# Side-chain requirements for an antibody Fv against a Macrococcus phosphatase

The site on this Macrococcus phosphatase poses a problem of mixed chemistry. Exposed aromatic and aliphatic side chains lie among carboxylates and hydroxyl groups, so a binder has to cover hydrophobic surface while leaving the neighbouring polar groups with water or another partner.

Target sequence: MSAIMNEISINPEGVTPFFQVHSEKRVKFSWDKLDKNIVTDLIHTIFGETQITMTVLIGCSYELNFVKEKTGIGKFFTITNWKETFIESEDRELQFAIVQIERIKRDEIINYCMKIKNGHPQAYITFKDETSLLYVSTDVMDIVSQDRSLFTDLKKKYHDIVDVYWEA

Starting Fv, heavy and light variable domains: VH: QVQLVQSGAEVKKPGASVKVSCKASGYTSTFYNIHWVRQAPGQGLEWMGRIMTFIGYAKYAPRLQDRVTMTRDTSTSTVYMELSSLRSEDTAVYYCARPDDDGTILYWGQGTTVTVSS VL: DVVMTQSPLSLPVTLGQPASISCKSSQSLLDSFGFNLLHWFQQRPGQSPRRLIYKASYRSSGVPDRFSGSGSGTDFTLKISRVEAEDVGVYYCMQDLQAPYTFGQGTRLEIK

A model of the two together, with the target as the first chain:
């Protein structure tokens, strides 16, 4: 059964997942408000005991040339499988190579997040289960979810550090 | 922190070409597009196009597409905008700009003044 | 091309008083996700533009909360609840729903 979070696009031409859903299904955190303890709690709260799939952009083809992105994911994640797909650009001139890797461990995600917070180059990457998605960049940690009780709990517990400017 | 540093001011004659550089620092991803926006003296802002630095793919404003070329050099984290067949109305400040994860321009270069005079 | 029309083009304001700038687009700026792709920039004299508001109502990081945006579809408003001396400059709306991306003409905000 396909998860609703599989409909969220990871596409360099598009917007990030946060901007693909209504405001009641999302929260945004800036890195300056997060430490390892908070990140650990967020990861375990978002995903609980579910299986986590990582989706990452690995490259693009244009005019028969393939440009590989140096993702660095092998430093952080055990690669147990490799499911490639290709997404056409809006003008059909490009094909983006997207890889899904299943069974990602929570400790791996936490370690990756802390390295990104401390200046490590980011990949264009998401982590998801059937109800929730995490997007990580050098600037923000974004959570998207169909689980309404999750956002009630997160906004209550962390209302002092949720970026309220995004909820204007 | 993200910075975009542009090349210095240029004075050109009509019919010449100009190539402006924009060097990026403070981030390592190549997936952000670099936009070029110009502003003639006392005038508003005009979008010229964008380049996807990842692969060097560019889209241009239709009014300029015959005269503008955008390229990149990934080894130096630099993008270039070249405008050919210059006219006096091309006198402007030229900005490079990068969107944030929200998809909208956030970071701007300091601007490069290009003066086209006979 | 999407035409962006700002009003007023000149806006003298007394310090501490509110200011309001209108931007109208020639077509709807609503995208497929339900967001309005209308953005507000401030340009102080001699400086590069600075983003204030994106997607109609979302304030950029570091922008004071006296700035707010509203509107949907074709009609949008930027408000400053209490104008300060540092707010002097030209304000532009911009759309990036449809290339070529286009800006309004600009609104010059002046004190007194």
């Amino acid at each position: 059964m396909s998860a609703i979070m599989n409909e969220i696009s990871i596409n360099p031409e598009g917007v990030t997942p946060f901007f693909q859903v209504h405001s009641e299904k999302r929260v945004k955190f800036s890195w300056d408000k997060l430490d390892k303890n908070i990140v650990t709690d967020l990861i375990h709260t978002i995903f609980g005991e579910t299986q986590i799939t990582m989706t990452v952009l690995i490259g693009c083809s244009y005019e028969l040339n393939f440009v590989k992105e140096k993702t660095g994911i092998g430093k952080f994640f055990t690669i147990t499988n490799w499911k490639e797909t290709f997404i056409e650009s809006e003008d059909r001139e490009l094909q983006f190579a997207i890889v899904q890797i299943e069974r990602i461990k929570r400790d791996e995600i936490i370690n990756y997040c802390m390295k990104i917070k401390n200046g490590h180059p980011q990949a264009y990457i998401t982590f998801k289960d059937e109800t929730s998605l995490l997007y990580v960049s050098t600037d923000v940690m974004d959570i998207v979810s169909q689980d309404r009780s999750l956002f009630t709990d997160l906004k209550k517990k962390y209302h002092d550090i949720v970026d309220v400017y995004w909820e204007a | 922190q993200v910075q975009l540093v542009q090349s210095g001011a240029e004075v050109k004659k009509p019919g010449a070409s100009v190539k402006v550089s924009c060097k990026a620092s403070g981030y390592t991803s190549t997936f952000y597009n670099i936009h070029w926006v110009r502003q003639a003296p006392g005038q508003g802002l005009e979008w010229m196009g964008r380049i996807m630095t990842f692969i060097g793919y560019a889209k241009y404003a239709p009014r300029l597409q015959d005269r503008v070329t955008m390229t990149r050099d990934t080894s130096t984290s630099t993008v270039y905008m070249e405008l050919s067949s210059l006219r006096s109305e091309d006198t402007a400040v030229y900005y490079c700009a990068r969107p944030d994860d929200d998809g909208t321009i956030l970071y701007w270069g300091q601007g490069t003044t290009v003066t086209v005079s006979s | 091309d999407v035409v962006m029309t700002q009003s007023p083009l000149s806006l003298p304001v007394t310090l501490g008083q509110p200011a309001s700038i209108s931007c109208k687009s020639s077509q709807s700026l609503l995208d497929s996700f339900g967001f309005n792709l209308l953005h507000w920039f401030q340009q102080r004299p001699g400086q590069s533009p600075r983003r204030l508001i994106y997607k109609a109502s979302y304030r950029s990081s570091g922008v004071p909360d006296r700035f707010s945006g509203s509107g949907s579809g074709t009609d949008f408003t930027l408000k400053i609840s209490r104008v300060e001396a540092e707010d002097v400059g030209v304000y532009y709306c911009m759309q990036d729903l449809q290339a070529p991306y286009t800006f309004g003409q600009g609104t010059r905000l002046e004190i007194k």

Binder residues are labelled heavy or light, and numbering is sequential along each chain. Each step applies one or more substitutions to the parent, the best design up to that point. All structures and all gains or losses in binding come from computation, not experiment.

## CDR-H3, CDR-H1 and the adjoining loops

Step 1 combines heavy R98G in CDR-H3 with light S57G in CDR-L2, and the variant greatly underperforms the starting design in silico. Originally, heavy R98 only grazes target D139, as light S57 does target A168. The variant cannot be placed reliably on the target, and such faint contacts do not explain the loss. Glycine may loosen the loops, or the arginine's charge may matter near an acidic surface.

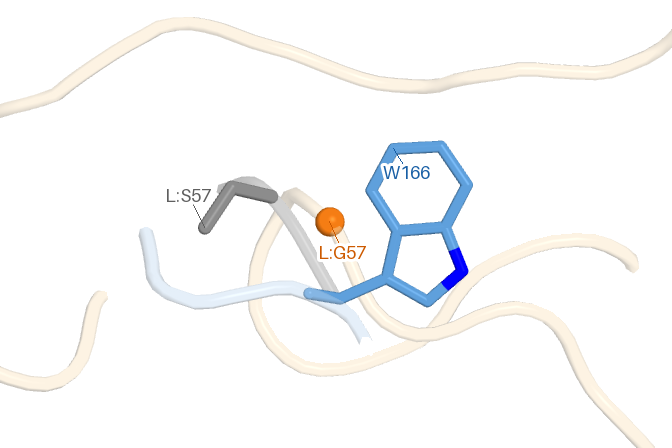
Light S57G near target W166, with the old side chain in gray, the new one in orange and target residues in blue. Each close-up shows one of several predicted models, with close polar atoms joined by dashes; the text counts only contacts that most of the models share.

Step 2 introduces heavy S29L in CDR-H1, which outperforms the parent in silico and is carried forward. The serine makes marginal contact with target Q122, and the leucine has no persistent partner on the target. The pose shifts, however: heavy F31 reaches target Q122 and heavy D102 forms hydrogen bonds with target T16. In exchange, heavy F31 leaves target L57, and heavy Y57 loses its hydrogen bond to target D91. The benefit is probably indirect, perhaps arising from how leucine seats the loop.

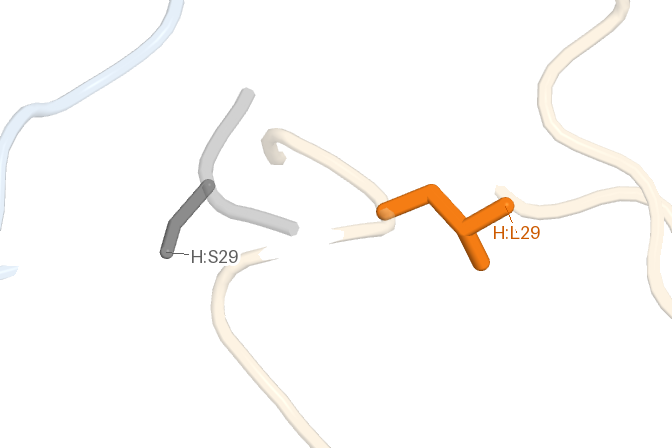
Heavy S29L, with the old binder laid onto the new pose and no target residue close enough to be drawn.

With light Y58F in CDR-L2, step 3 matches the parent in silico, and the substitution is not retained. Either ring rests against target F19, and phenylalanine also meets target Y165. Elsewhere, light F33 gains target V15 while heavy F31 loses target Y124. The hydroxyl appears dispensable in this parent.

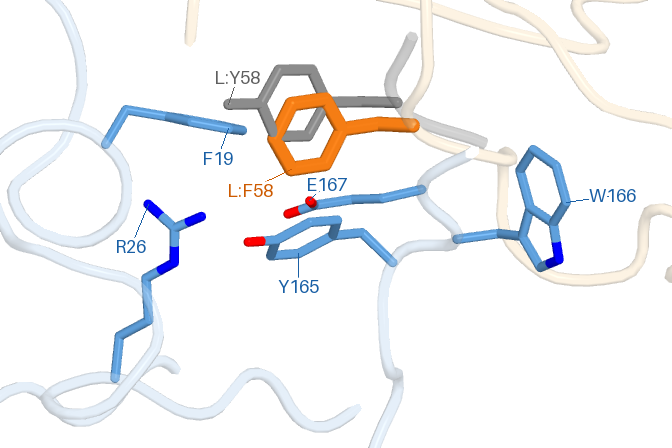
Light Y58F among target F19, R26, Y165, W166 and E167.

Step 4 pairs heavy Y57W in CDR-H2 with light S61T in CDR-L2; performance in silico is essentially unchanged, and the parent stays. Tryptophan preserves the contact with target Y62 but lacks the tyrosine's hydrogen bond to target E93. At light position 61, the hydrogen bond moves from target S30 to D163. Both substitutions conserve the general character of the side chain, which may be why they are tolerated together.

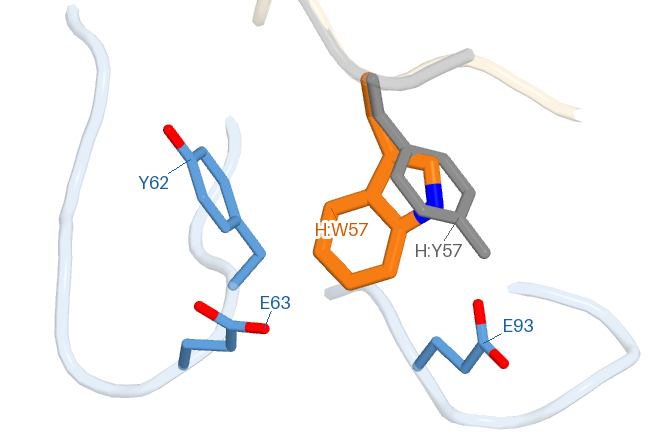
Heavy Y57W beside target Y62, E63 and E93.

Heavy T30K, R98Y and D101L enter together in step 5, giving a variant that underperforms in silico. Heavy K30 turns a faint contact with target E69 into a salt bridge, but heavy Y98 forfeits the salt bridge that arginine makes with target D139 in this parent. Heavy L101 touches target S137 but cannot reproduce the aspartate's hydrogen bonds to target Y135 and S137, and the pose shifts. The polar losses in CDR-H3 plausibly outweigh both the new ion pairing and the removal of a negative charge near target D139.

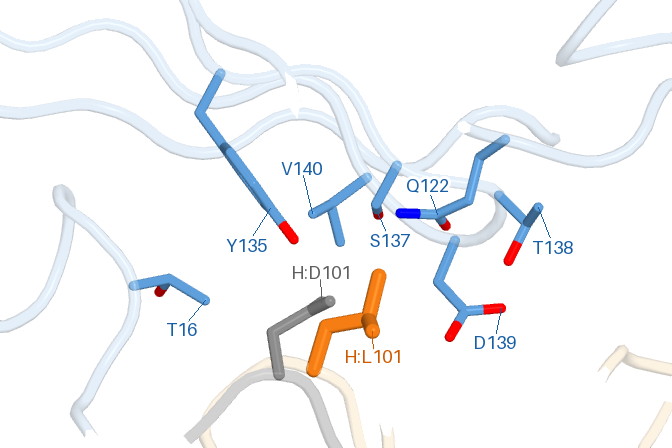
Heavy D101L with nearby target residues, including T16, Y135, S137 and D139.

In step 6, heavy F31W, heavy R98H and light R59H together underperform the parent by a wide margin in silico. In the parent, heavy F31 nestles among target E69, Q122, A123 and Y124, heavy R98 pairs with target D139, and light R59 skims target Y165 and W166. The modelled placement of the variant is too uncertain to assign contacts. Tryptophan may be too bulky here, and a mostly neutral histidine is a poor replacement for arginine in a salt bridge, but neither effect is isolated.

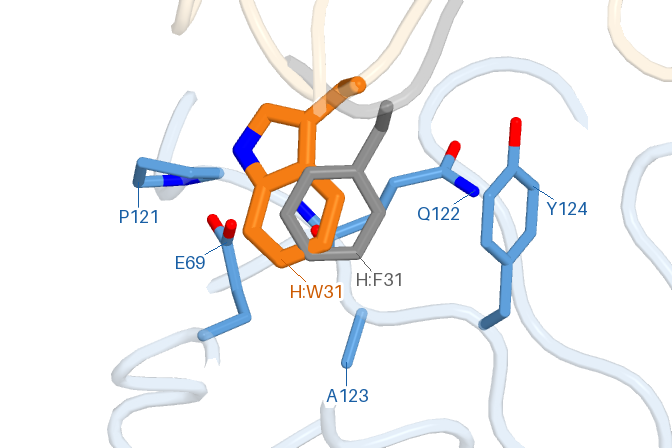
Heavy F31W with target E69, P121, Q122, A123 and Y124.

## CDR-H2 and the light-chain contacts around target F19

Step 7 makes heavy F54L, heavy D101H and light Y58F, and the result strongly underperforms in silico. Heavy L54 keeps target C60 and V67 but no longer reaches G59 or E69. Heavy H101 lies against target V140 without the hydrogen bonds to Y135 and S137, and the salt bridge between heavy R98 and target D139 also disappears. Light F58 still contacts target F19. Since light Y58F alone is neutral on this parent, the heavy-chain substitutions are the likelier cause.

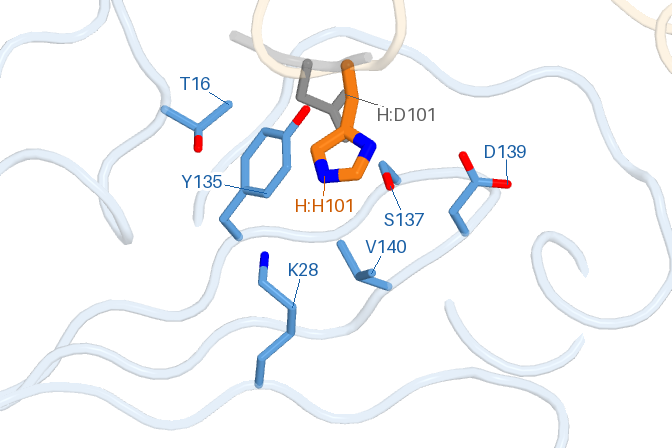
Heavy D101H with target T16, K28, Y135, S137, D139 and V140.

Step 8, heavy F54M with light F33Y in CDR-L1, outperforms the parent in silico, and both substitutions are kept. Methionine retains target C60 and E69 and trades G59 and V67 for L57. Light Y33 settles against target V15, whereas the phenylalanine has no lasting contact. A flexible thioether chain may follow this hydrophobic strand surface better than a rigid ring, although the gain could equally come from the light chain.

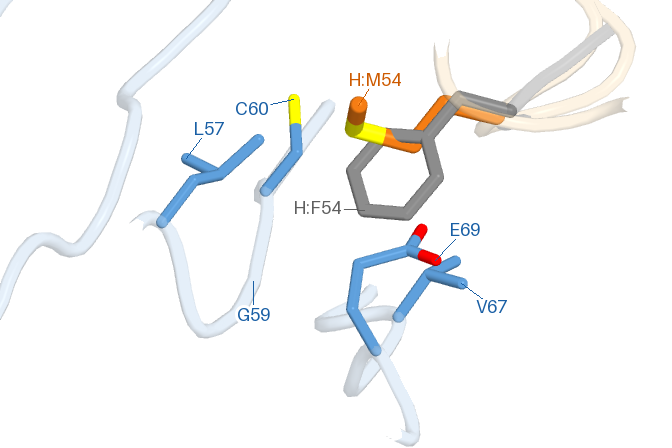
Heavy F54M beside target L57, G59, C60, V67 and E69.

In step 9, the combination of heavy I55V, heavy A58T and light F35I outperforms in silico and becomes the parent. The shorter heavy V55 still covers target C60, Y62 and V67 but releases L94. Heavy T58, like the alanine, makes no sustained contact with the target, and light I35 takes over the contact with target F19. Nearby, heavy M52 gains target F96 and heavy Y57 recovers its hydrogen bond to target D91. A smaller residue at heavy position 55 may let its neighbours settle, but no single substitution can be credited.

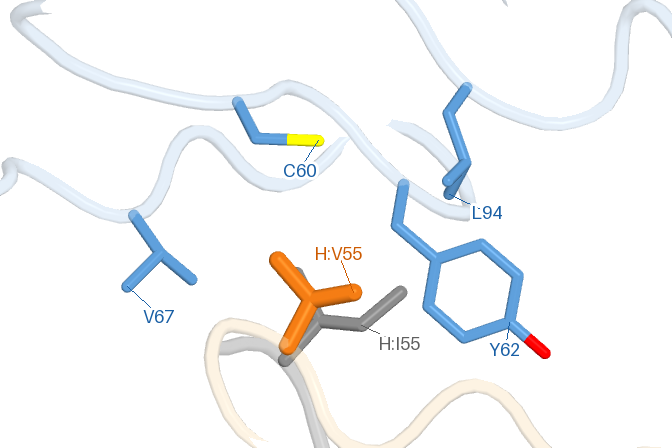
Heavy I55V with target C60, Y62, V67 and L94.

## The heavy-chain contacts around target S137 and E69

Step 10 applies heavy D101H and light Y58F, which underperform the new parent in silico. Histidine touches target Y135 and V140, but the hydrogen bonds to Y135 and S137 are gone. Light F58 keeps target F19 and adds F18, Y165 and E167, while losing W166 and the hydrogen bond that tyrosine now makes with target R26. Step 3 points toward histidine as the cause, although the tyrosine hydroxyl may matter more in this parent.

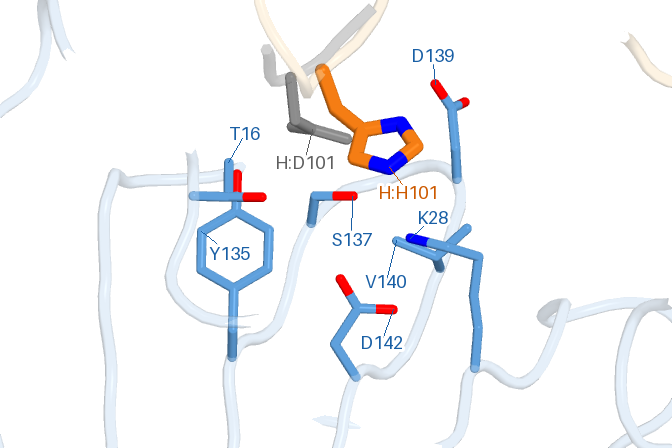
Heavy D101H amid target residues including Y135, S137, D139, V140 and D142.

Heavy T30S, F31Y and D101H make up step 11, and this variant underperforms severely in silico. Heavy S30 preserves the threonine's hydrogen bond to target E69. Heavy Y31 stays against target E69, Q122 and A123 but loses Y124. Heavy H101 forms a hydrogen bond with target K28 and touches V140, which apparently does not make up for the contacts lost across the variant, including those with target Y135 and S137.

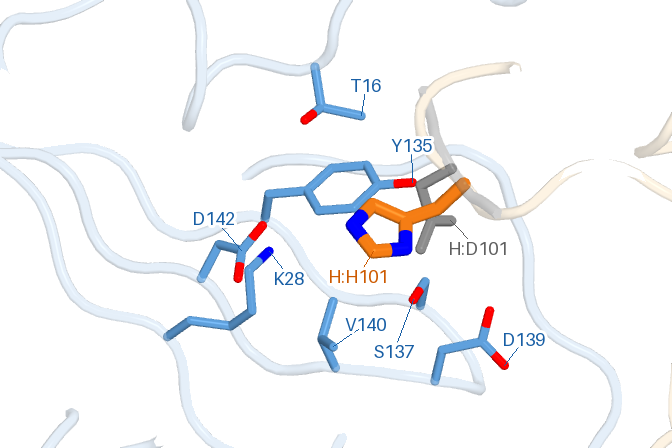
Heavy D101H and neighbouring target residues, including K28, Y135, S137 and V140.

Step 12 uses only heavy F31Y and D101H, and it too greatly underperforms in silico, so a large loss does not require heavy T30S. Heavy Y31 forms a hydrogen bond with the backbone of target Q122 but leaves A123 and Y124. Heavy H101 again engages target K28 and V140, while heavy D102 gains a salt bridge to K28, approaches the like charge of target D142 and loses its bond to the backbone of target T16. The deficit exceeds that of step 10, suggesting that a hydroxyl on heavy F31 adds a cost, at least alongside the histidine.

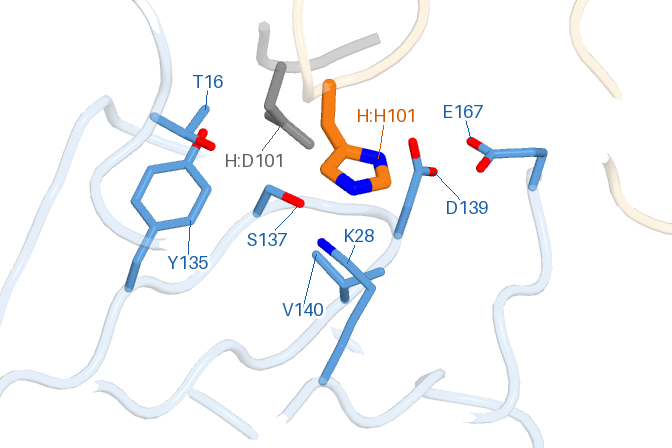
Heavy D101H near target T16, K28, Y135, S137, D139, V140 and E167.

## CDR-H1 with CDR-H2 and CDR-L1

In step 13, heavy T30H and V55L yield a design that underperforms the parent in silico. Histidine maintains the hydrogen bond to target E69 and also lies against that residue. Leucine reaches target L94 at the expense of Y62, and heavy Y57 loses its hold on target D91 and E93. This roughly reverses the changes seen in step 9, consistent with a larger residue at heavy position 55 displacing its neighbour, though the histidine may contribute.

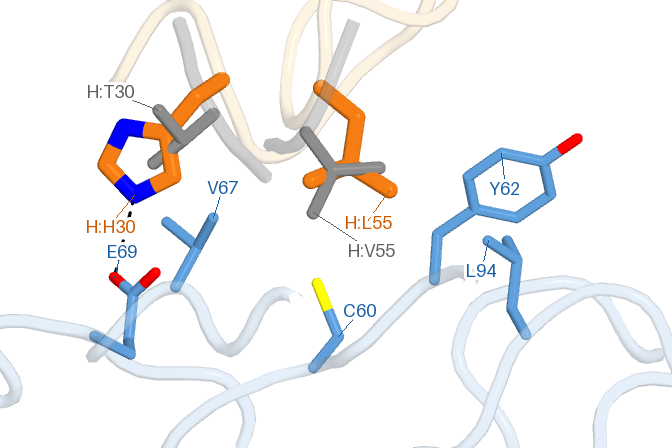
Heavy V55L and T30H with target C60, Y62, V67, E69 and L94.

Step 14 couples heavy Y27R with the reversion light Y33F, and the pair underperforms in silico. Arginine keeps the tyrosine's contact with target T138 and adds hydrogen bonds to the backbone of target I116 and T138. Light F33 retains target V15 and Q20 and adds S9. The pose shifts, however, separating heavy F31 from target Q122 and A123, and heavy M54 from target L57. The local contacts do not explain the outcome, which may reflect these more distant losses.

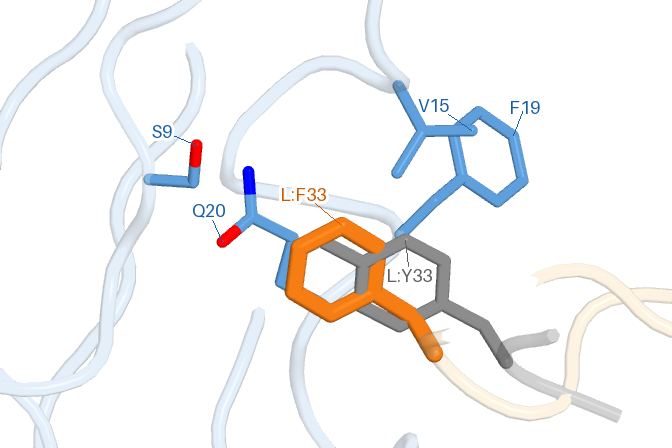
Light Y33F beside target S9, V15, F19 and Q20.

## The interface as a whole

The best design is that of step 9, which greatly outperforms the starting Fv in silico and has a confidently predicted interface. It carries heavy S29L, F54M, I55V and A58T, together with light F33Y and F35I.

Final sequence: VH: QVQLVQSGAEVKKPGASVKVSCKASGYTLTFYNIHWVRQAPGQGLEWMGRIMTMVGYTKYAPRLQDRVTMTRDTSTSTVYMELSSLRSEDTAVYYCARPDDDGTILYWGQGTTVTVSS VL: DVVMTQSPLSLPVTLGQPASISCKSSQSLLDSYGINLLHWFQQRPGQSPRRLIYKASYRSSGVPDRFSGSGSGTDFTLKISRVEAEDVGVYYCMQDLQAPYTFGQGTRLEIK

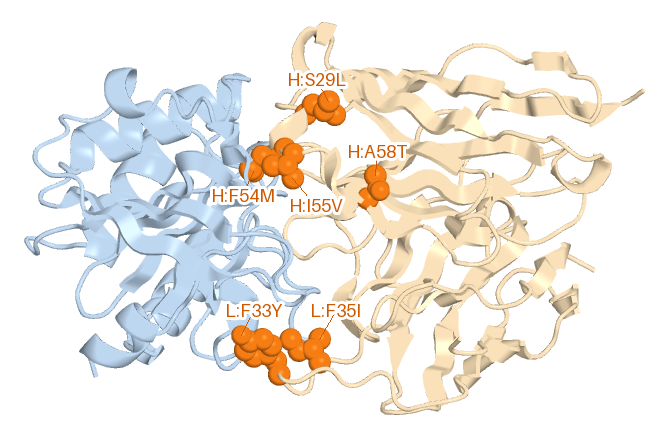
The final complex, with the target in pale blue, the binder in pale orange and side chains that differ from the start as orange spheres.

The predictions favor compact or flexible hydrophobic side chains over the target surface formed by L57, C60, Y62, V67, L94 and F96, supplied here by heavy M52, M54 and V55. At its acidic border, heavy Y57 and K59 engage target D91. In CDR-H1, they favor phenylalanine at heavy position 31 against target Q122 to Y124, a hydrogen-bond donor at heavy position 30 for target E69, and leucine at heavy position 29, the only substitution shown to help by itself. On the light chain, I35, Y54, K55 and Y58 surround target F19, with light Y33 covering target V15 and Q20.

In CDR-H3, the predictions favor charged side chains: heavy R98 for target D139, heavy D101 for target Y135 and S137 despite the like charge nearby, and heavy D102 for target T16. Every variant that replaces heavy R98 or D101, or enlarges heavy F31, underperforms in silico, although each also carries other substitutions. These are the changes to avoid, along with those that gain a local contact while pulling heavy F31 or Y57 away from the target without compensation.